A tyrosine on one of the target's helices is the landmark of this site: a broad aromatic ring with a polar tip, approached by both helices of the binder. The target is the protein chain 21485_t:CDS:1 from Dentiscutata erythropus, and the binder is a minibinder of 83 residues.

Target sequence: MSNKIFDNYFKNLDKILSINGEITNLQAKLINEFDKLKDLDSTSPEYEELCLNIETNNIILVNLLEEYTDFININTIEGDKYIEEKFNLTNNITKYLLEIKKR

Starting binder sequence: SEEKLRREREIFREFRDEMFALQSQHAEILGELIEASRRFREDGSDSLDDYRKPLDRLWVVRFLIVRSQVRVAVRLRRVLEEE

Folding the sequences together gives this model.
């Protein structure tokens, strides 16, 4: 019963870790791009190209952060479901045993 | 087994409280990143340090979120494997 919910939790955790790795790599890339931009003439074509790359990478970063947040929320909910199902099962067994005793 | 269930509920309560606090911080940082990105379009390299600060905070918050997500699973496993 609880193994399926627990399996879903770890499946989602693998996705969270994967997305976290992508975000980490992109943050490092953006920092490197920021450092390169400081050395370029603001009127040069190289400056303009790097600014476009930074803007593109910013958009990708925001999308990854939103996806990361979504999977964090899903996994927090899966944890609550796991506990509620175990609690409800225990209560149902207790209620059944009390009904038998009344007979 | 009733004591095990109580321990499991406490582990997930602590996890949920921690996730609420960290998710609030994460949402704040995301808003700061969006605003900093907008200012980058206007100021170019002059605003890079202001963009760097929320990126650095993001590393810490993401680490704490991942740690919490992994730690709850480890704590739960230890309870399930006890006599």
């Amino acid at each position: 019963m609880s193994n399926k919910i627990f399996d879903n939790y770890f499946k989602n955790l693998d996705k969270i870790l994967s997305i976290n790795g992508e975000i980490t790599n992109l943050q490092a890339k953006l920092i490197n791009e920021f450092d390169k931009l400081k050395d370029l003439d603001s009127t040069s074509p190289e400056y303009e190209e790097l600014c476009l790359n930074i803007e593109t990478n910013n958009i990708i970063l925001v999308n990854l952060l939103e996806e990361y947040t979504d999977f964090i929320n899903i996994n927090t909910i899966e944890g609550d479901k796991y506990i509620e199902e175990k609690f409800n099962l225990t209560n149902n067994i207790t209620k059944y045993l009390l009904e038998i005793k009344k007979r | 087994s009733e004591e095990k269930l109580r321990r499991e509920r406490e582990i997930f309560r602590e996890f949920r409280d921690e996730m609420f606090a960290l998710q609030s911080q994460h949402a704040e940082i995301l808003g700061e990143l969006i605003e900093a990105s907008r200012r980058f379009r206007e100021d170019g390299s002059d605003s890079l340090d202001d963009y760097r600060k929320p990126l650095d905070r993001l590393w810490v918050v993401r680490f704490l979120i991942v740690r919490s997500q992994v730690r709850v699973a480890v704590r739960l496993r230890r309870v399930l494997e006890e006599e």

That tyrosine is the target's Tyr68. In the starting model, His26 on the binder's helix 1 and Arg62, Ile65 and Val66 on its helix 2 all lay against it. Around it the target offered oily patches (Phe6, Phe34, Leu65), polar side chains (Gln27, Asn58) and charged ones (Lys38, Asp80, Lys86). Every structure was modelled, and the verdict on whether a substitution helped, hurt or left binding unchanged was also computed, never measured. Each round started from the parent sequence, meaning the best design so far, and a substitution was kept only if the prediction improved.

The first round combined S37A/R41P/S45V. On helix 1, Ser37 hydrogen-bonded to the target's Asn58, and Arg41 formed a salt bridge with Glu55. At the start of helix 2, Ser45 used its backbone to hydrogen-bond to Tyr47. Predicted affinity was higher, and the triple mutant became the parent sequence. Ala37 still touched Asn58, Pro41 still touched Glu55, and Val45 kept the backbone bond while adding contact with Lys38. The oilier valine may have helped, but the three changes came together, so none can be given the credit.

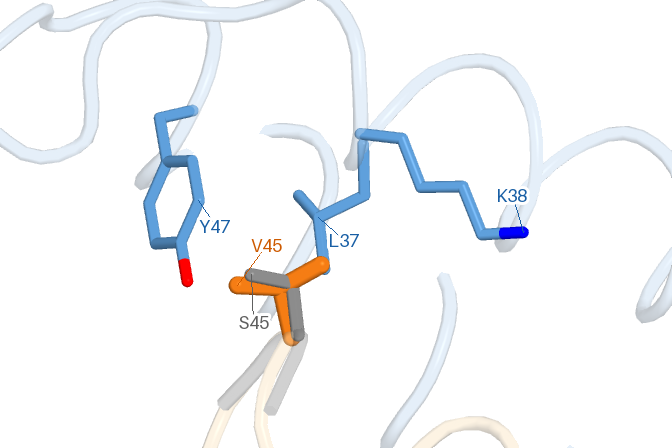
S45V in close-up, with the old side chain gray, the new one orange and the target's Leu37, Lys38 and Tyr47 blue. Only one of the repeated predictions is pictured each time, with dashes for its possible hydrogen bonds; the text follows the consensus of the predictions, so the two can differ.

The second round tried F40M, near the end of helix 1. Phe40 filled an oily pocket formed by the target's Leu37, Cys51 and Ile54, and also touched Glu55. The substitution was predicted to be strongly deleterious, and the parent sequence stayed as it was. The model did not place the new side chain reliably, so its contacts cannot be compared. A likely reason is that methionine, though oily, lacks the broad, flat ring that phenylalanine offered the pocket.

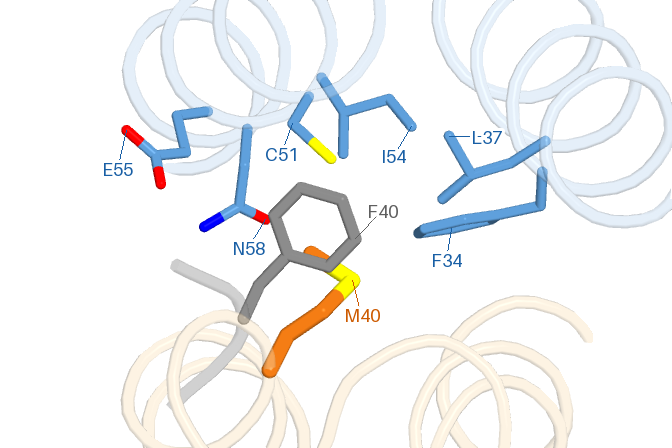
F40M in close-up, with the target's Phe34, Leu37, Cys51, Ile54, Glu55 and Asn58.

Next came L55P, on helix 2. Leu55 lay against the target's Gln27 and Phe34, and its backbone hydrogen-bonded to Gln27. Predicted affinity was far lower, and the substitution was dropped. Again the new residue had no trustworthy placement. Proline's rigid ring often disturbs a helix, which probably mattered here as much as the lost leucine side chain.

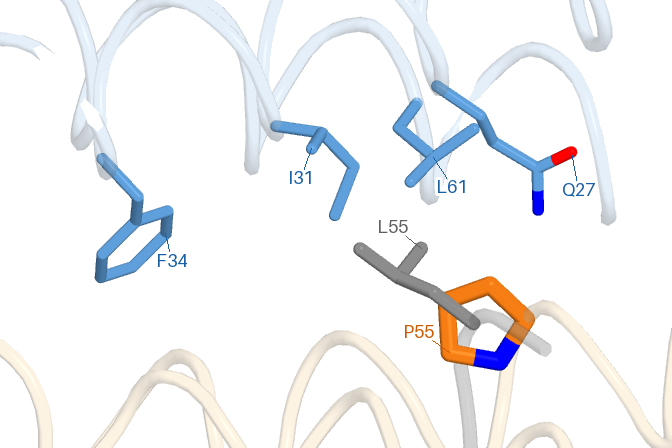
L55P in close-up, with the target's Gln27, Ile31, Phe34 and Leu61.

Round four combined V45I/R62V/L76Q. Val45 touched Lys38 and held Tyr47 through its backbone. Arg62, in the middle of helix 2, hydrogen-bonded to the target's Asn20, Thr24 and Gln27 and lay along Ile23 and Tyr68. Leu76, farther along the helix, had no steady contact with the target. The combination was predicted to be deleterious, and the parent sequence was retained. Ile45 repeated valine's contacts and Gln76 gained a hydrogen bond to Tyr82, but Val62 kept only Tyr68. The loss of arginine's polar bonds is a plausible cause, though the round did not isolate it.

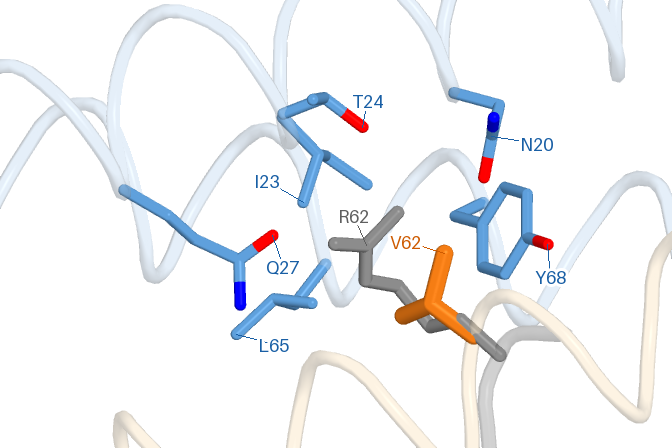
R62V in close-up, with the target's Asn20, Ile23, Thr24, Gln27, Leu65 and Tyr68.

Round five was R16T, on helix 1, where Arg16 formed a salt bridge with the target's Asp80. Predicted affinity was lower, so Arg16 stayed. Thr16 only grazed Thr76 and Asp80. The likely reason is charge: threonine is short and neutral, and cannot pair with an aspartate as arginine does.

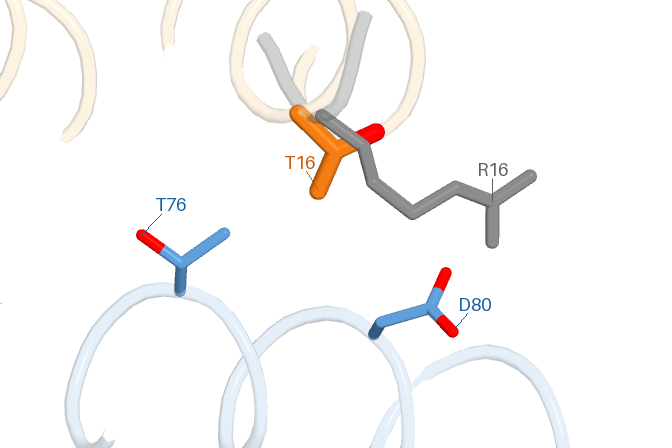
R16T in close-up, with the target's Thr76 and Asp80.

Then L58I exchanged one oily side chain for another of the same size on helix 2. Leu58 rested on the target's Gln27 and Leu65. The substitution was predicted to be neutral, and the parent sequence was left unchanged. Ile58 kept Leu65 but let go of Gln27. The likeliest reading is that a compact, oily group against Leu65 was enough, whichever way it branched.

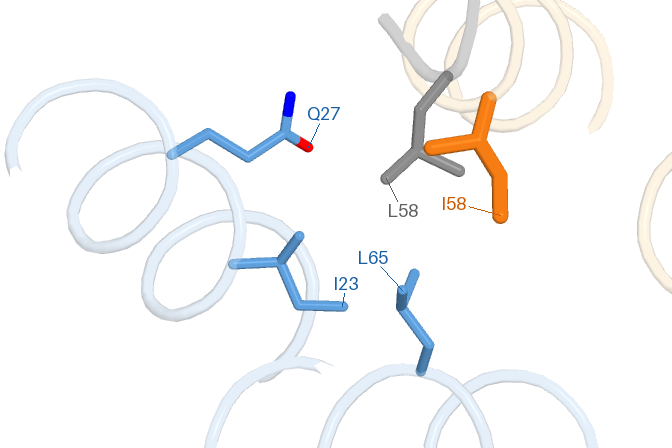
L58I in close-up, with the target's Ile23, Gln27 and Leu65.

Round seven was Y51Q, near the start of helix 2. Tyr51 lay on the target's Phe34 and both touched and hydrogen-bonded to Asn58. Predicted affinity was far higher, and Y51Q joined the parent sequence. Gln51 still covered Phe34 and still hydrogen-bonded to Asn58, while nearby Asp49 gained a salt bridge with Lys38. Glutamine may have suited this spot because it is slimmer than tyrosine yet still polar, but the contacts do not fully explain so large a gain.

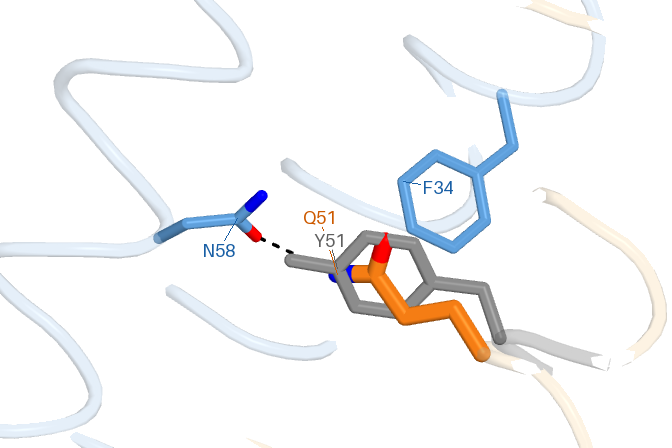
Y51Q in close-up, with the target's Phe34 and Asn58.

One position along, R52A removed a long charged side chain. Arg52 had only a contact with the target's Ile31. The change was predicted to be neutral, so Arg52 was kept. Ala52 did no more than brush Phe34. It seems that arginine's stretch along an oily residue, with no partner for its charge, contributed little.

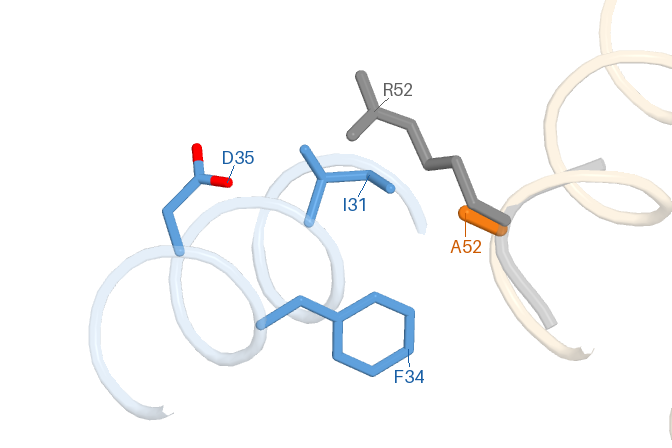
R52A in close-up, with the target's Ile31, Phe34 and Asp35.

The next round combined R52Y/L58H/R77Y, all on helix 2. Arg52 touched Ile31, Leu58 touched Gln27 and Leu65, and Arg77 only skimmed the target's Phe10. Together they were predicted to be strongly deleterious, and none was carried forward. This happened although Tyr52 gained Phe34, Lys38 and a hydrogen bond to Asp35, and Tyr77 settled on Phe6. His58 kept Leu65 but lost Gln27. Placing a more polar ring among oily neighbors at position 58 is one suspect, but three changes at once left the cause open. The round also showed that a longer list of contacts need not mean a better prediction.

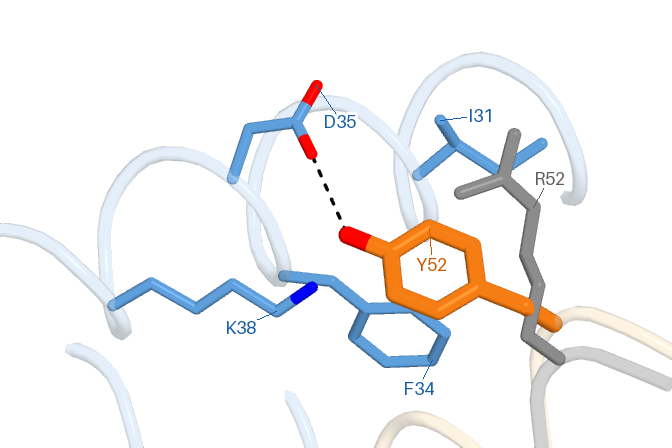
R52Y in close-up, with the target's Ile31, Phe34, Asp35 and Lys38.

Round ten, A37Y, put a large aromatic side chain near the end of helix 1, where Ala37 touched the target's Asn58. Predicted affinity fell, and Ala37 remained. Tyr37 reached both Asn58 and Val62, but His26 lost its contact with Tyr68 and its hydrogen bond to Thr69, and Leu30 lost Val62. Tyrosine's bulk probably cost more in displaced neighbors than it gained.

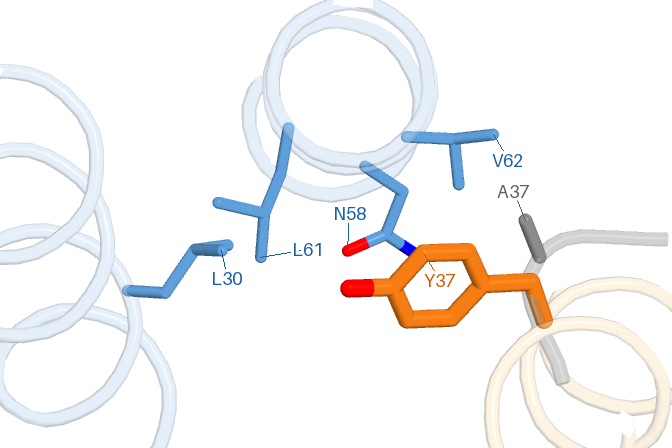
A37Y in close-up, with the target's Leu30, Asn58, Leu61 and Val62.

F15M followed, on helix 1. Phe15 sat against the target's Thr76. This substitution was predicted to be beneficial, and Met15 entered the parent sequence. Met15 kept the contact with Thr76, while Glu8 and Phe12 newly reached Phe6, and Phe12 also met Tyr9. A slimmer, more flexible oily side chain may have let helix 1 settle closer at this spot.

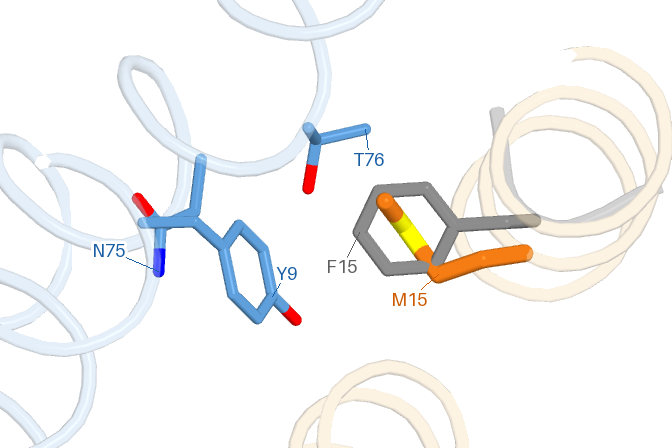
F15M in close-up, with the target's Tyr9, Asn75 and Thr76.

D49G then removed a charge near the start of helix 2, where Asp49 formed a salt bridge with the target's Lys38. The prediction was neutral, and the parent sequence did not change. Gly49 made no lasting contact. Opposite charges attract, but a salt bridge at the edge of an interface can add little, and that may have been the case here.

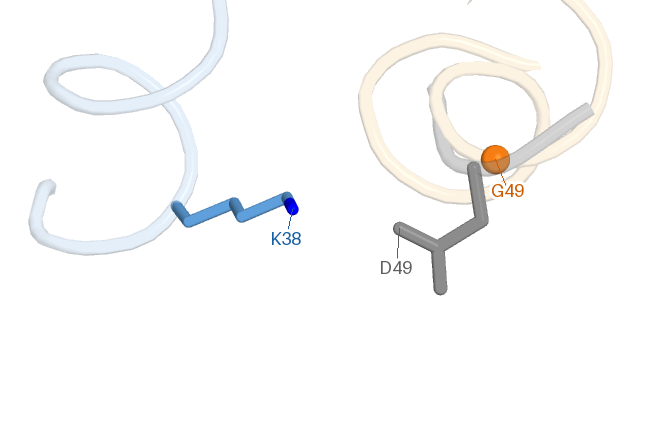
D49G in close-up, with the target's Lys38.

Round thirteen was L33S, on helix 1. Leu33 made only slight contact with the target's Leu61, Val62 and Leu65. Predicted affinity dropped sharply, and Leu33 was retained. Ser33 touched nothing steadily, and farther along the helix Glu8 lost its salt bridge with Lys86. Replacing an oily side chain with a small polar one beside oily neighbors was probably unfavorable, although such slight contacts do not account for the size of the drop.

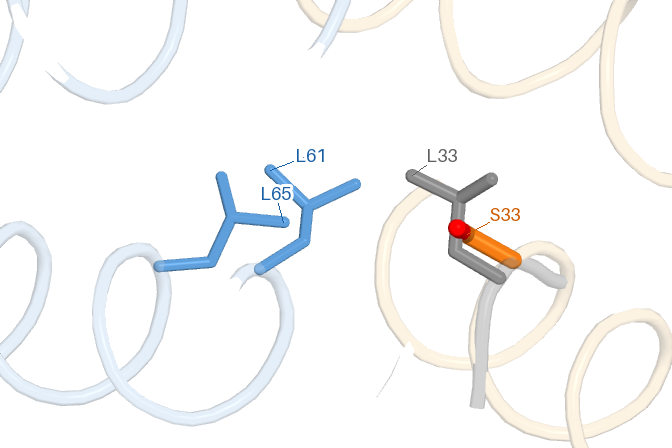
L33S in close-up, with the target's Leu61 and Leu65.

L55Q returned to helix 2, where Leu55 covered Gln27 and Phe34 and hydrogen-bonded to Gln27 through its backbone. The substitution was predicted to be deleterious, and Leu55 stayed. Gln55 kept the backbone bond and its contact with Gln27, and gained Leu61, but lost Phe34. Since the backbone bond survived, the likelier cause was the swap of an oily side chain for a polar one beside Phe34.

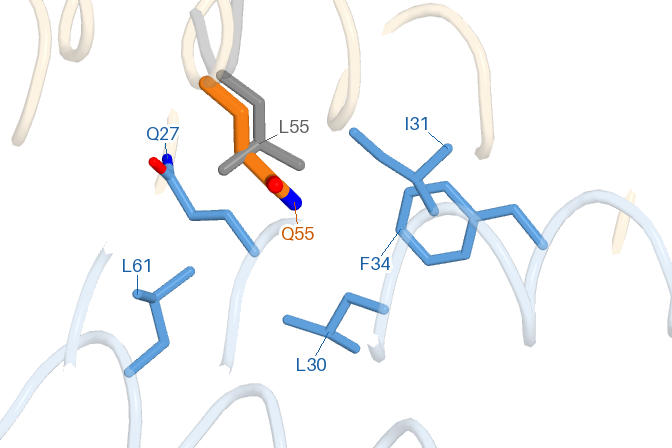
L55Q in close-up, with the target's Gln27, Leu30, Ile31, Phe34 and Leu61.

R62P came next. Arg62 still hydrogen-bonded to Asn20, Thr24 and Gln27 and lay against Ile23 and Tyr68. Predicted affinity was lower, and the arginine was kept. Pro62 retained only Tyr68, through side-chain contact and a backbone hydrogen bond. Proline has no polar side chain to replace arginine's bonds, which probably explains at least part of the loss.

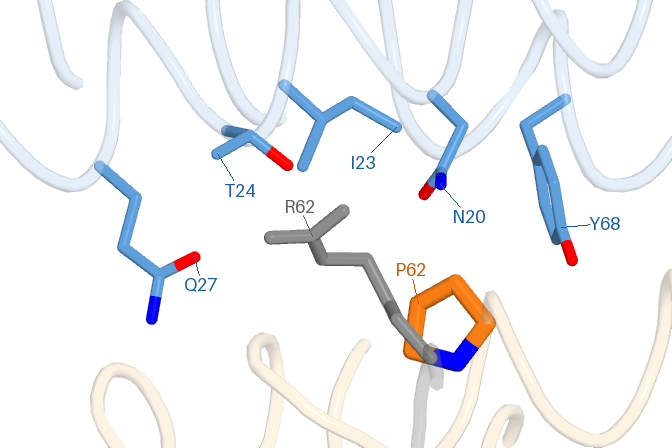
R62P in close-up, with the target's Asn20, Ile23, Thr24, Gln27 and Tyr68.

L58H was then tried alone, replacing the leucine that touched Gln27 and Leu65. It was predicted to be strongly deleterious, and Leu58 remained. His58 kept Leu65 and lost Gln27, yet Ile58 had lost Gln27 too without harm, so that contact is not the explanation. Histidine's polarity against an oily surface is a better candidate. The result also suggested that L58H was a substantial part of the earlier triple mutant's trouble.

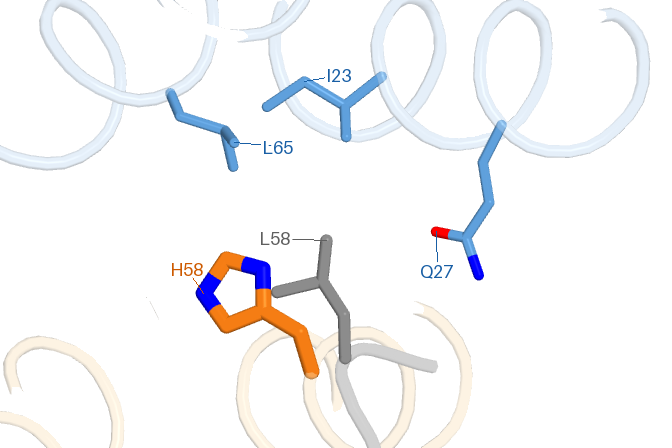
L58H in close-up, with the target's Ile23, Gln27 and Leu65.

Round seventeen combined M15H/A27N/R62Q. Met15 touched Thr76, Ala27 on helix 1 had no steady contact, and Arg62 held its polar cluster. Predicted affinity was far lower, and all three were dropped. His15 barely met Tyr9 and Thr76, Asn27 only grazed Thr69, and Gln62 kept Asn20, Ile23 and Tyr68 but lost its bonds to Thr24 and Gln27. Glutamine is shorter than arginine and uncharged, which may have contributed, but the round could not divide the blame.

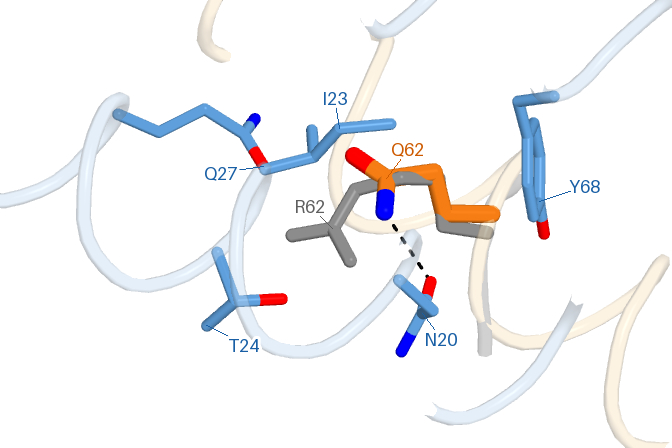
R62Q in close-up, with the target's Asn20, Ile23, Thr24, Gln27 and Tyr68.

M15H was then made by itself, replacing the methionine that lay on Thr76. The substitution was predicted to be deleterious, though less severely than the triple, and Met15 stayed. His15 only brushed Tyr9, and Glu8 and Phe12 lost their contacts with Phe6. A polar ring seems a poorer fit here than a flexible oily chain. The triple's further loss presumably came from A27N, R62Q or both.

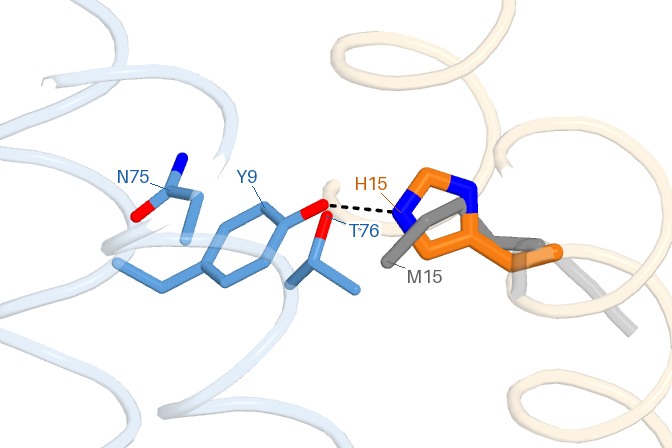
M15H in close-up, with the target's Tyr9, Asn75 and Thr76.

L58Y placed a larger aromatic ring where Leu58 touched Gln27 and Leu65. Predicted affinity was far lower, and the leucine was kept. Tyr58 still touched Leu65, but neighboring Trp59 lost Gln27 and Val45 lost its backbone bond to Tyr47. Tyrosine is probably too bulky, and its hydroxyl too polar, for a place that accepted leucine and isoleucine equally well.

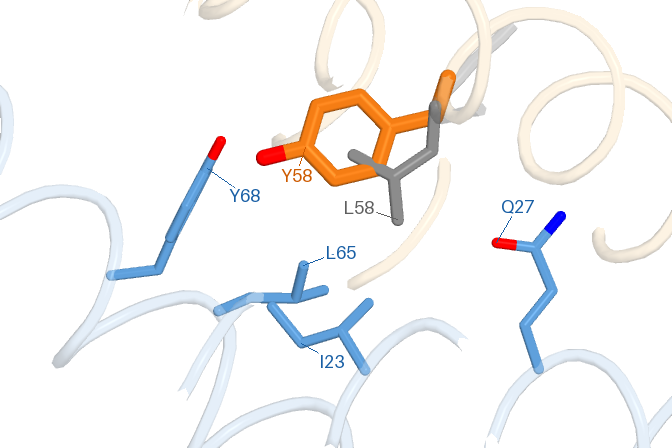
L58Y in close-up, with the target's Ile23, Gln27, Leu65 and Tyr68.

The best design was therefore the parent sequence after F15M, carrying S37A, R41P, S45V, Y51Q and F15M. Its predicted affinity was far higher than that of the starting binder, though whether it really binds is unknown.

Final binder sequence: SEEKLRREREIFREMRDEMFALQSQHAEILGELIEAARRFPEDGVDSLDDQRKPLDRLWVVRFLIVRSQVRVAVRLRRVLEEE

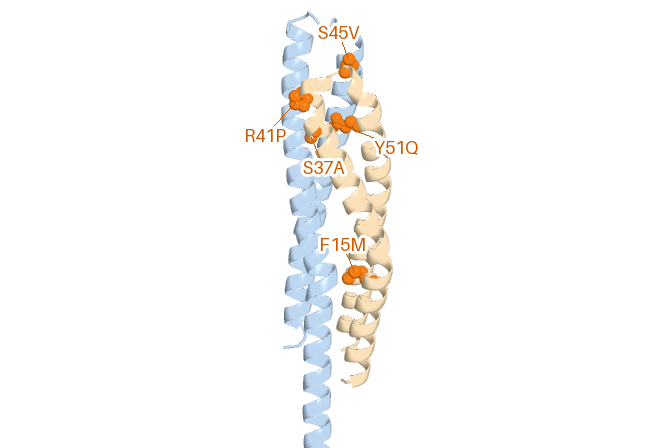
The whole final complex, with the target pale blue, the binder pale orange and the side chains that differ from the start shown as orange spheres.

Taken together, the predictions favored a binder that matches this target patch by patch. The pocket of Leu37, Cys51 and Ile54 wanted the phenylalanine at binder position 40; methionine was not an adequate stand-in. Leu65 wanted a compact, oily side chain at position 58, leucine or isoleucine, and not histidine or tyrosine. Beside Gln27 and Phe34, position 55 favored leucine over glutamine or proline, and Leu33 was worth keeping despite its slight contacts.

The polar group of Asn20, Thr24 and Gln27, next to Tyr68, favored arginine at position 62. Proline there was predicted to be worse, while valine and glutamine were tried only in company and are less certain. Asp80 favored arginine at position 16. Near Thr76, position 15 favored methionine over phenylalanine, and either over histidine only in the case of methionine, since the other pair was never compared. Around Phe34 and Asn58, glutamine at position 51 was strongly preferred to tyrosine, and position 37 favored alanine over tyrosine.

Some positions were forgiving: Arg52 could become alanine, and Asp49 could become glycine, with little predicted change. The gains from S37A, R41P and S45V arrived together, so their separate worth remains open. What the predictions advised against was polar or bulky side chains facing Leu65, proline within helix 2 at positions 55 and 62, loss of the arginines that meet Asp80 and the Asn20 cluster, and trust in a new contact merely because it appeared.